# Substitutions in a minibinder against a cyclin C-terminal domain-containing protein

The target was a cyclin C-terminal domain-containing protein: MDTLTLARFFCEMSLMEMDLVEERGSLLASACLLLALISKDLGGWCPTLQFHSGYRTSDLAPVVRKLYEMLLAPADDKLRAIRNKYSHKVFFEVASLPLVDADILEKALSQ

The starting minibinder was: SESFPEKGVRLVRKLDDASPENRTAAAKELAEHALEAAVAKAKASPEEKKRYEAFFMFADVLLFIAFPKEDFEEYMRRFEAILKKYN

In silico complex, binder last:
């Protein structure tokens, strides 16, 4: 549940970003889930996820990098509200998790 | 005949359709497909349960984006009812 909640947090953040909100829903959902899996050290994009989504890790990597950069940037008021929501215990405090290290992210995306 | 995973892939592609009406219909169909997966997962052996988890995680996140809030909450209530019935 906390991994899915983390992916949903990423989705809400991404829907506030013009460069990301214009992506296909399947692609955005896949990127958010992949970043959540990497962040929770639950592996990457397994063959079953590749089958269901139609995307390889290489297809997702550019969107995941955009998402990661957005999450590093200083938050405006809308992004702070989403972070405050996902800092509560009902959302497993997923906004409080540190972002995965950039080197770990790039290794996972380059596989 | 279309396998359960193949139906999932087809429905995911329909969610990227240009037509809003087709996307809405596809989201509702995918939710039913995911609920069927939840029932099958609840009845499956421990080894078989793992086969459904990836699809279910992906479907959950996709529906979260695709549905209006009220439709997603209804989907979640139905999912929780399945878990309660089989646990």
């Amino acid at each position: 549940m906390d991994t899915l909640t983390l992916a949903r947090f990423f989705c809400e953040m991404s829907l506030m970003e013009m460069d990301l909100v214009e992506e296909r829903g399947s692609l955005l959902a896949s990127a958010c889930l992949l970043l959540a899996l990497i962040s929770k050290d639950l592996g990457g994009w397994c063959p079953t996820l590749q089958f269901h989504s139609g995307y390889r890790t290489s297809d997702l990597a550019p969107v995941v990098r955009k998402l990661y950069e957005m999450l590093l940037a200083p938050a405006d008021d809308k992004l702070r509200a989403i972070r405050n929501k996902y800092s509560h215990k009902v959302f497993f405090e997923v906004a409080s998790l540190p972002l995965v290290d950039a080197d770990i992210l790039e290794k996972a995306l380059s596989q | 005949s279309e396998s359960f995973p193949e139906k999932g892939v087809r429905l995911v592609r329909k969610l990227d359709d240009a037509s809003p009406e087709n996307r809405t219909a596809a989201a509702k169909e995918l939710a039913e497909h995911a609920l069927e997966a939840a029932v099958a997962k609840a009845k499956a052996s421990p080894e078989e349960k793992k086969r459904y988890e990836a699809f279910f995680m992906f479907a959950d996140v996709l529906l979260f984006i695709a549905f209006p809030k009220e439709d997603f909450e209804e989907y979640m209530r139905r999912f929780e009812a399945i878990l309660k019935k089989y646990n």

All structures and binding outcomes here were computed predictions, with no experimental measurements behind them.

## Step 1: D60->M

For D60->M, predicted binding to the target held about steady against the starting design, which remained the reference (the best design so far). D60, in binder helix 3, had packed against target L4 and formed a salt bridge with target R8. Methionine kept only the L4 contact. Nearby, binder M57 moved from target L4 to T3, and binder F58 reached target L49. The salt bridge therefore seemed dispensable, although the new packing may have offset its loss.

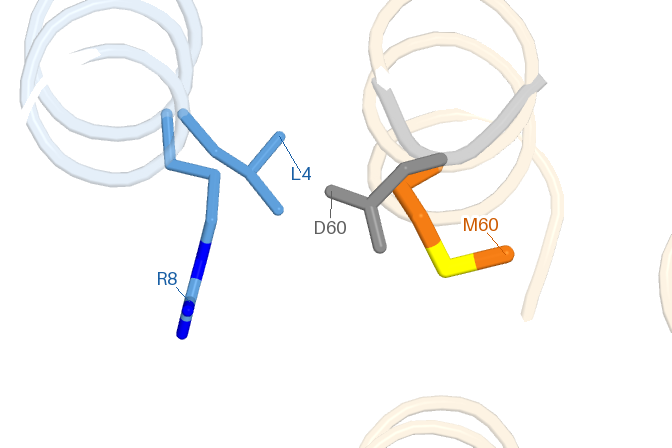
Binder D60->M beside target L4 and R8, with the old side chain in gray, the new one in orange and target residues in blue. The close-ups each come from a single predicted structure, whose polar contacts are dashed; the text follows the consensus of the predictions, so the two can differ.

## Step 2: F72->A

The F72->A variant had far lower predicted affinity than the reference. F72, in binder helix 4, had rested against target R8, whereas alanine made no lasting contact with the target. An aromatic ring offers a broad surface for arginine's long side chain, and losing it probably outweighed a new contact between binder F58 and target L49.

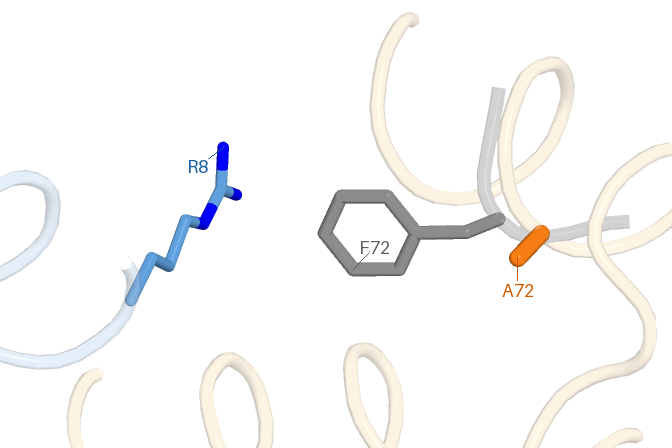
Binder F72->A, shown with target R8.

## Step 3: F64->D

In our computational screen, F64->D was predicted to weaken binding greatly. The ring of F64, in binder helix 3, had covered target R8, C11 and E12. Aspartate touched only R8, and neighboring binder I65 lost target L28. The substitution removed hydrophobic surface and put a negative charge near target E12, and either change could have contributed.

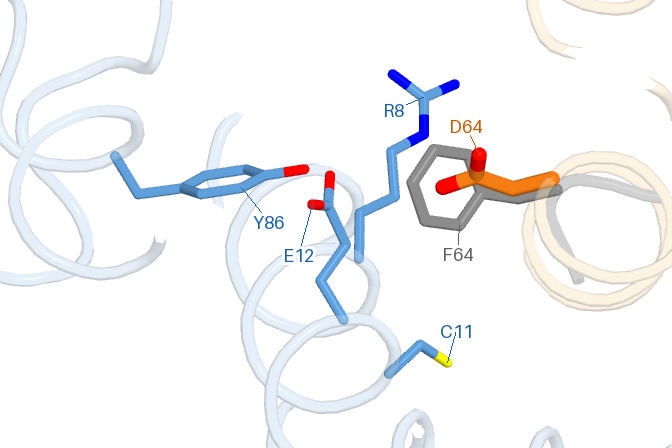
Binder F64->D among target R8, C11, E12 and Y86.

## Step 4: F64->Y

After F64->Y, the computed affinity was much lower. Tyrosine still packed against target C11 and E12 and added a hydrogen bond to E12, but it lost target R8. A hydroxyl must give up water to enter an interface, and here the new bond may not have repaid that cost.

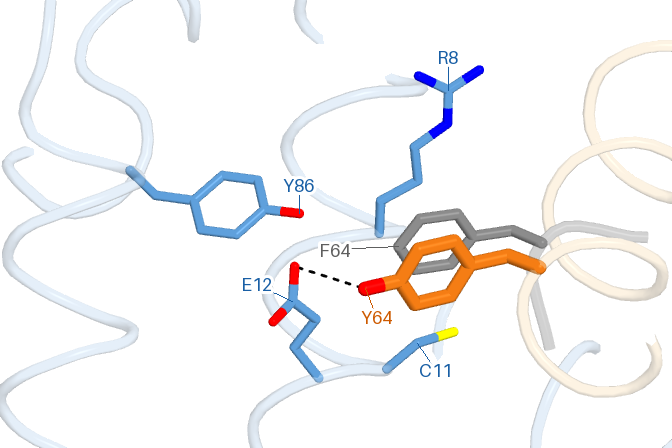
Binder F64->Y with target R8, C11, E12 and Y86.

## Step 5: V61->F

Under V61->F, the modelled affinity moved sharply downward. V61, in binder helix 3, had sat against the small target residues A7 and A29. With phenylalanine, the binder could not be placed reliably, so there were no new contacts to interpret. The ring was plausibly too large for the space.

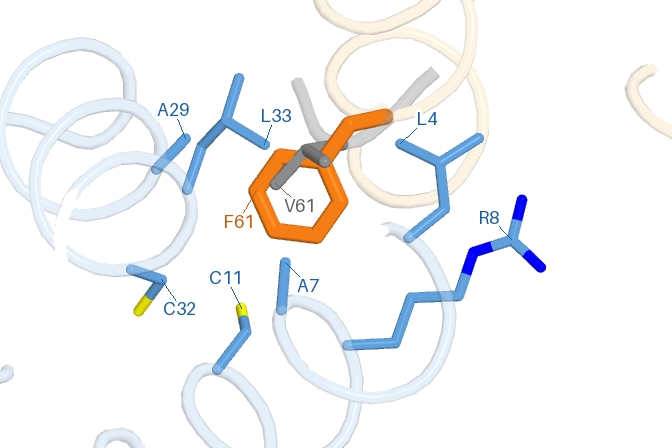
Binder V61->F with nearby target residues, including A7, A29 and L33.

## Step 6: V61->P

Our model suggested that V61->P severely hindered recognition of the target. Where valine had nestled against target A7 and A29, proline only grazed those residues and target L4, C11 and L33. Binder A54 also lost target L49. Proline lacks the backbone amide hydrogen that a helix uses for hydrogen bonding, so it may have disturbed helix 3 as well as filling the site poorly.

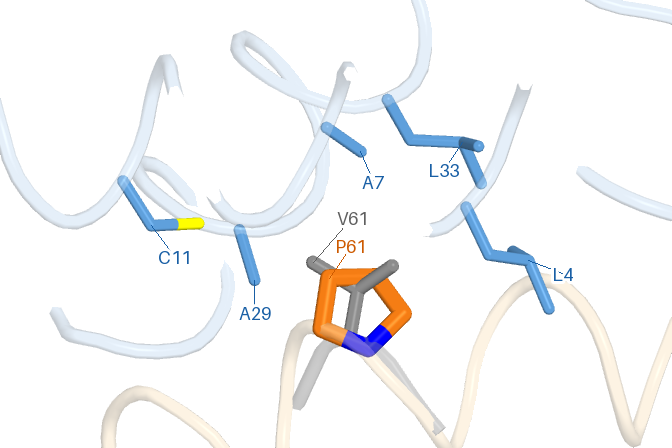
Binder V61->P amid target L4, A7, C11, A29 and L33.

## Step 7: A54->Y

For A54->Y, predicted binding was about the same, and the reference was kept. A54, in binder helix 3, had touched target T48 and L49. Tyrosine retained both and extended to target C46. There was apparently room for a larger side chain, but the ring's extra reach brought no clear benefit.

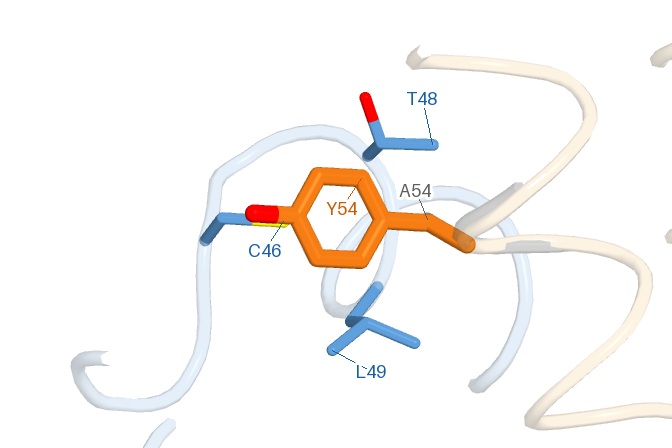
Binder A54->Y next to target C46, T48 and L49.

## Step 8: V61->W

The V61->W variant fell far below the reference in predicted affinity. Valine's fit against target A7 and A29 gave way to a complex with no dependable arrangement. This echoed phenylalanine and supported the inference that binder position 61 could not house a bulky aromatic group.

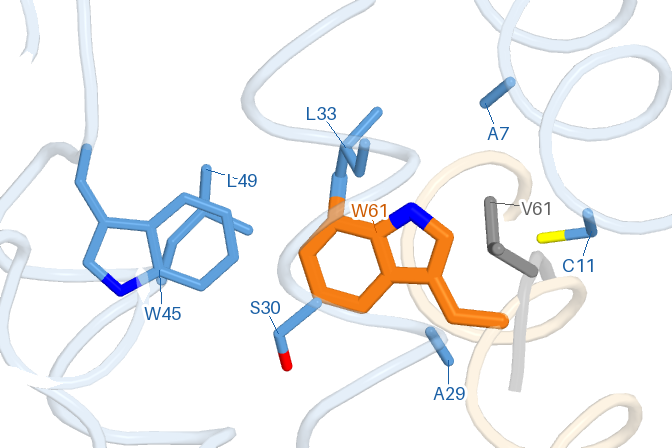
Binder V61->W with surrounding target residues, including A7, A29, L33 and W45.

## Step 9: A54->L

In our screen, A54->L was predicted to strengthen binding, and this design became the reference. Leucine kept alanine's contacts with target T48 and L49 and added target C46. Elsewhere, binder R51 gained target T48, and binder M57 gained target T3. Tyrosine had reached the same residues from position 54, so the advantage probably lay in leucine's branched aliphatic shape or in the adjustments around it.

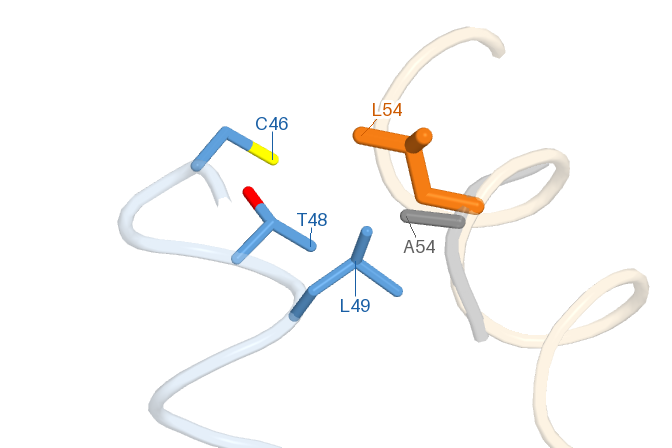
Binder A54->L beside target C46, T48 and L49.

## Step 10: L54->F

After L54->F, the expected affinity was lower than that of the new reference, so leucine stayed. Phenylalanine contacted the same target residues, C46, T48 and L49, but binder R51 came away from T48. Together with the tyrosine result, this suggested that a flat, rigid ring matched the patch less well than leucine did.

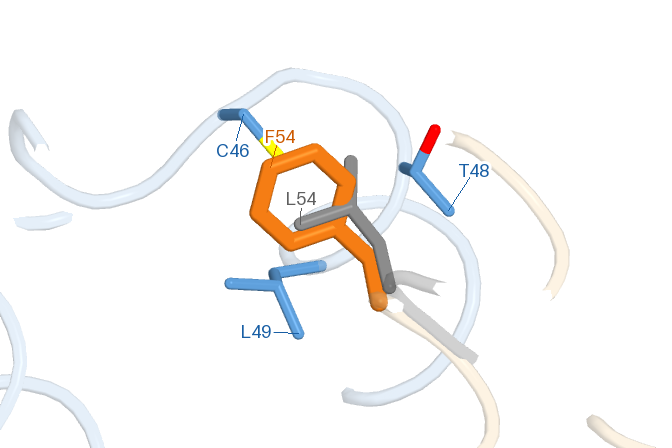
Binder L54->F against target C46, T48 and L49.

## Step 11: F4->P

Under F4->P, the predicted affinity moved upward, and the design carrying both P4 and L54 became the reference. Neither phenylalanine nor proline at this position in binder helix 1 made a persistent target contact, so the contacts did not explain the gain. Proline is often well tolerated at the beginning of a helix, and an effect on the binder's own fold was one possibility.

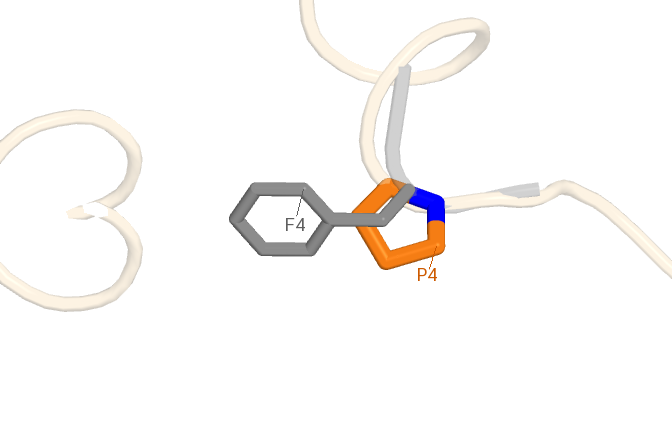
Binder F4->P, with no target residue near enough to be drawn.

## Step 12: F64->Y

Our model suggested that F64->Y, now made on the updated reference, strongly hindered recognition. This time tyrosine kept phenylalanine's packing against target R8, C11 and E12 and formed hydrogen bonds to target E12 and Y86, while binder V61 lost target L33. Loss of the R8 contact thus could not account for both tyrosine results. A cost of burying or accommodating the hydroxyl was more consistent with the pair.

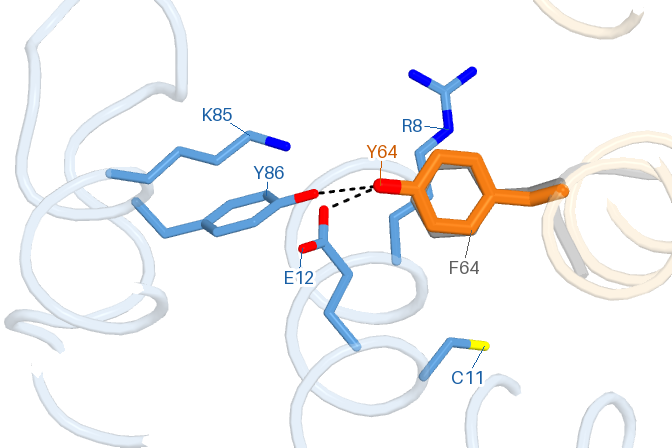
Binder F64->Y among target R8, C11, E12, K85 and Y86.

## Step 13: V61->L

For V61->L, computed binding was roughly unchanged, and valine was retained. In the current reference, binder V61 lay against target A29 and L33. Leucine instead touched target L4, A7, R8 and L33, while binder L54 lost target C46 and binder M57 lost target L4. The site seemed to accept a somewhat larger aliphatic residue, with gains and losses about balancing.

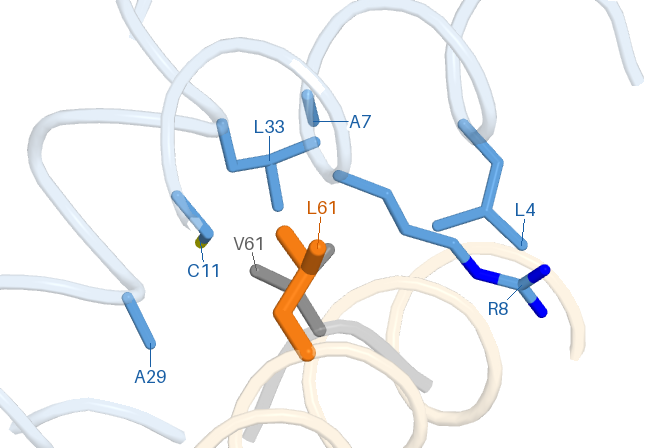
Binder V61->L amid target L4, A7, R8, C11, A29 and L33.

## Step 14: F55->Y

The F55->Y variant had much weaker predicted affinity than the reference. Both rings, in binder helix 3, packed against target H52, but with tyrosine, binder R51 lost target T48, binder L54 lost target C46, and binder F58 lost target S30. The added hydroxyl may have shifted how this stretch of helix sat, even though the residue kept its own partner.

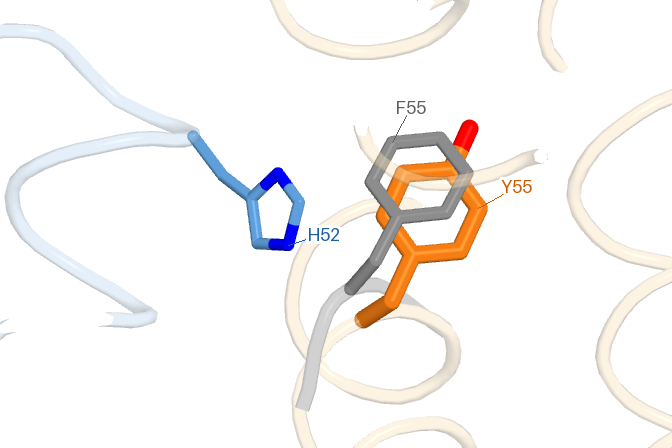
Binder F55->Y alongside target H52.

## Step 15: M57->D

In our screen, M57->D was predicted to weaken binding substantially. Aspartate, in binder helix 3, still touched target L4 as methionine had. However, binder L54 lost target C46 and binder V61 lost target L33, while binder V9 gained target H52. A short, charged side chain was probably a poor match for this leucine-rich part of the target.

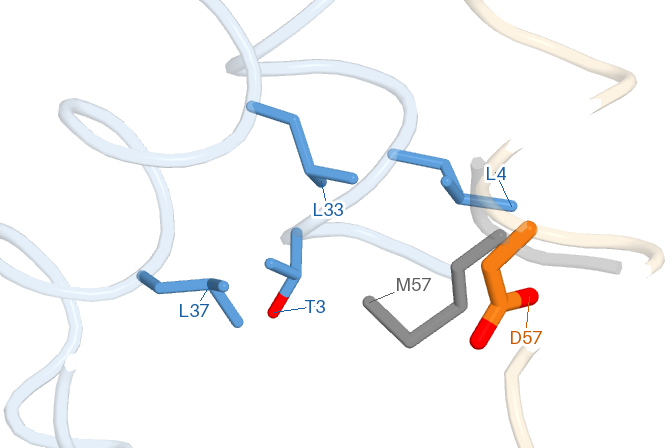
Binder M57->D near target T3, L4, L33 and L37.

## Step 16: F58->G

After F58->G, the modelled affinity was far lower. F58, in binder helix 3, had spanned target S30, L33, H52 and S53, whereas glycine merely brushed L33. Binder M57 picked up target L33, and binder R51 lost target T48. Removing the ring likely left a gap in the interface, and glycine's flexibility may also have loosened the helix.

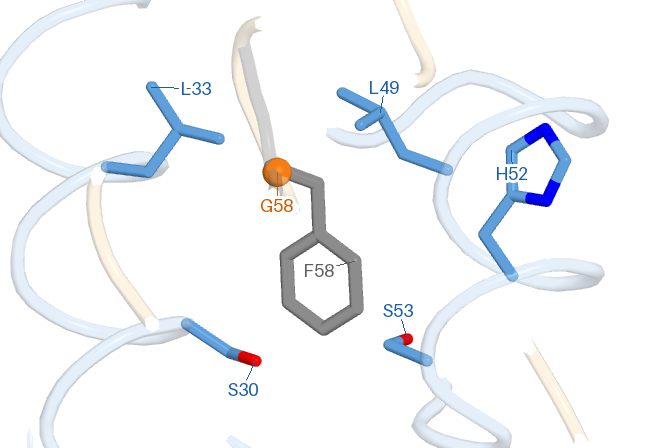
Binder F58->G with target S30, L33, L49, H52 and S53.

## Step 17: F72->V

Under F72->V, the predicted affinity dropped steeply. Like alanine, valine failed to maintain the ring's contact with target R8. Binder D16 also lost its hydrogen bonds to the backbone of target G25 and S26, and binder R51 lost target T48, although binder F79 gained target M1. Hydrophobic character alone seemed insufficient without phenylalanine's reach.

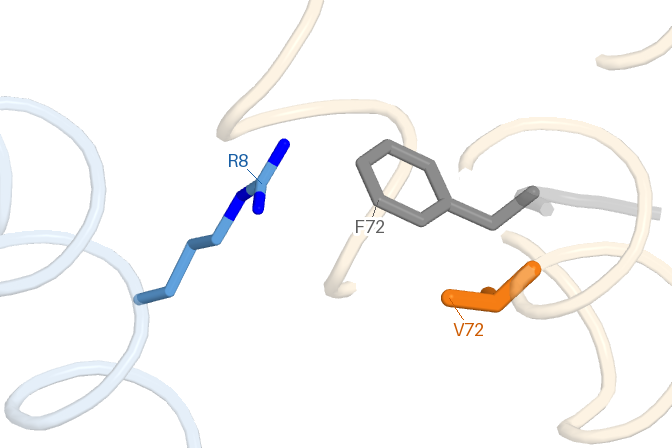
Binder F72->V, shown with target R8.

## The final design and what this target wants

The best design carried F4->P and A54->L and was predicted, with a confidently modelled interface, to bind far better than the start: SESPPEKGVRLVRKLDDASPENRTAAAKELAEHALEAAVAKAKASPEEKKRYELFFMFADVLLFIAFPKEDFEEYMRRFEAILKKYN

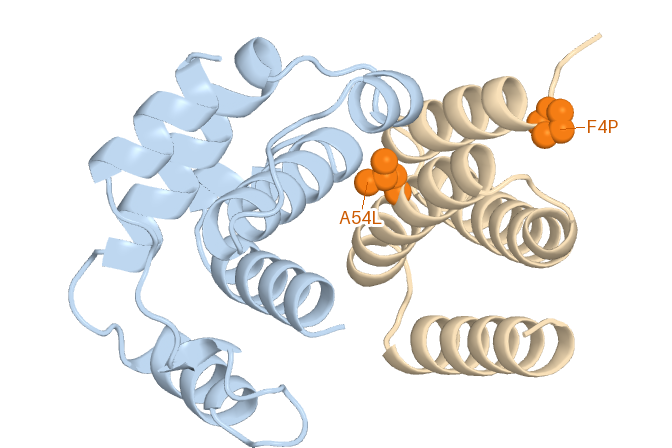
The whole final complex, with the target in pale blue, the binder in pale orange and side chains that differ from the start as orange spheres.

The predictions favored a largely hydrophobic face on binder helix 3. Phenylalanine was preferred at binder position 55 against target H52, at 58 against target S30, L33, H52 and S53, and at 64 against target R8, C11 and E12. From helix 4, binder F72 supplied another ring against target R8. Aliphatic side chains suited the positions around them: leucine at binder 54 against target C46, T48 and L49, methionine at 57 against target L4, and valine or leucine at 61 near target L33. Binder position 60 accepted aspartate or methionine, and proline was favored at position 4, outside the contact surface.

In the final model, binder R13 and D16 also formed hydrogen bonds around target S26, binder P5 and V9 rested on target F51, and binder L62 and I65 met target A29. These positions were never varied, so their preferences remained unknown.

The predictions argued against aromatic residues or proline at binder position 61, aspartate at 57 or 64, small residues at 58 or 72, and tyrosine at 55 or 64. Overall, they favored nonpolar side chains sized to each site, and extra contacts or hydrogen bonds alone did not guarantee better predicted binding.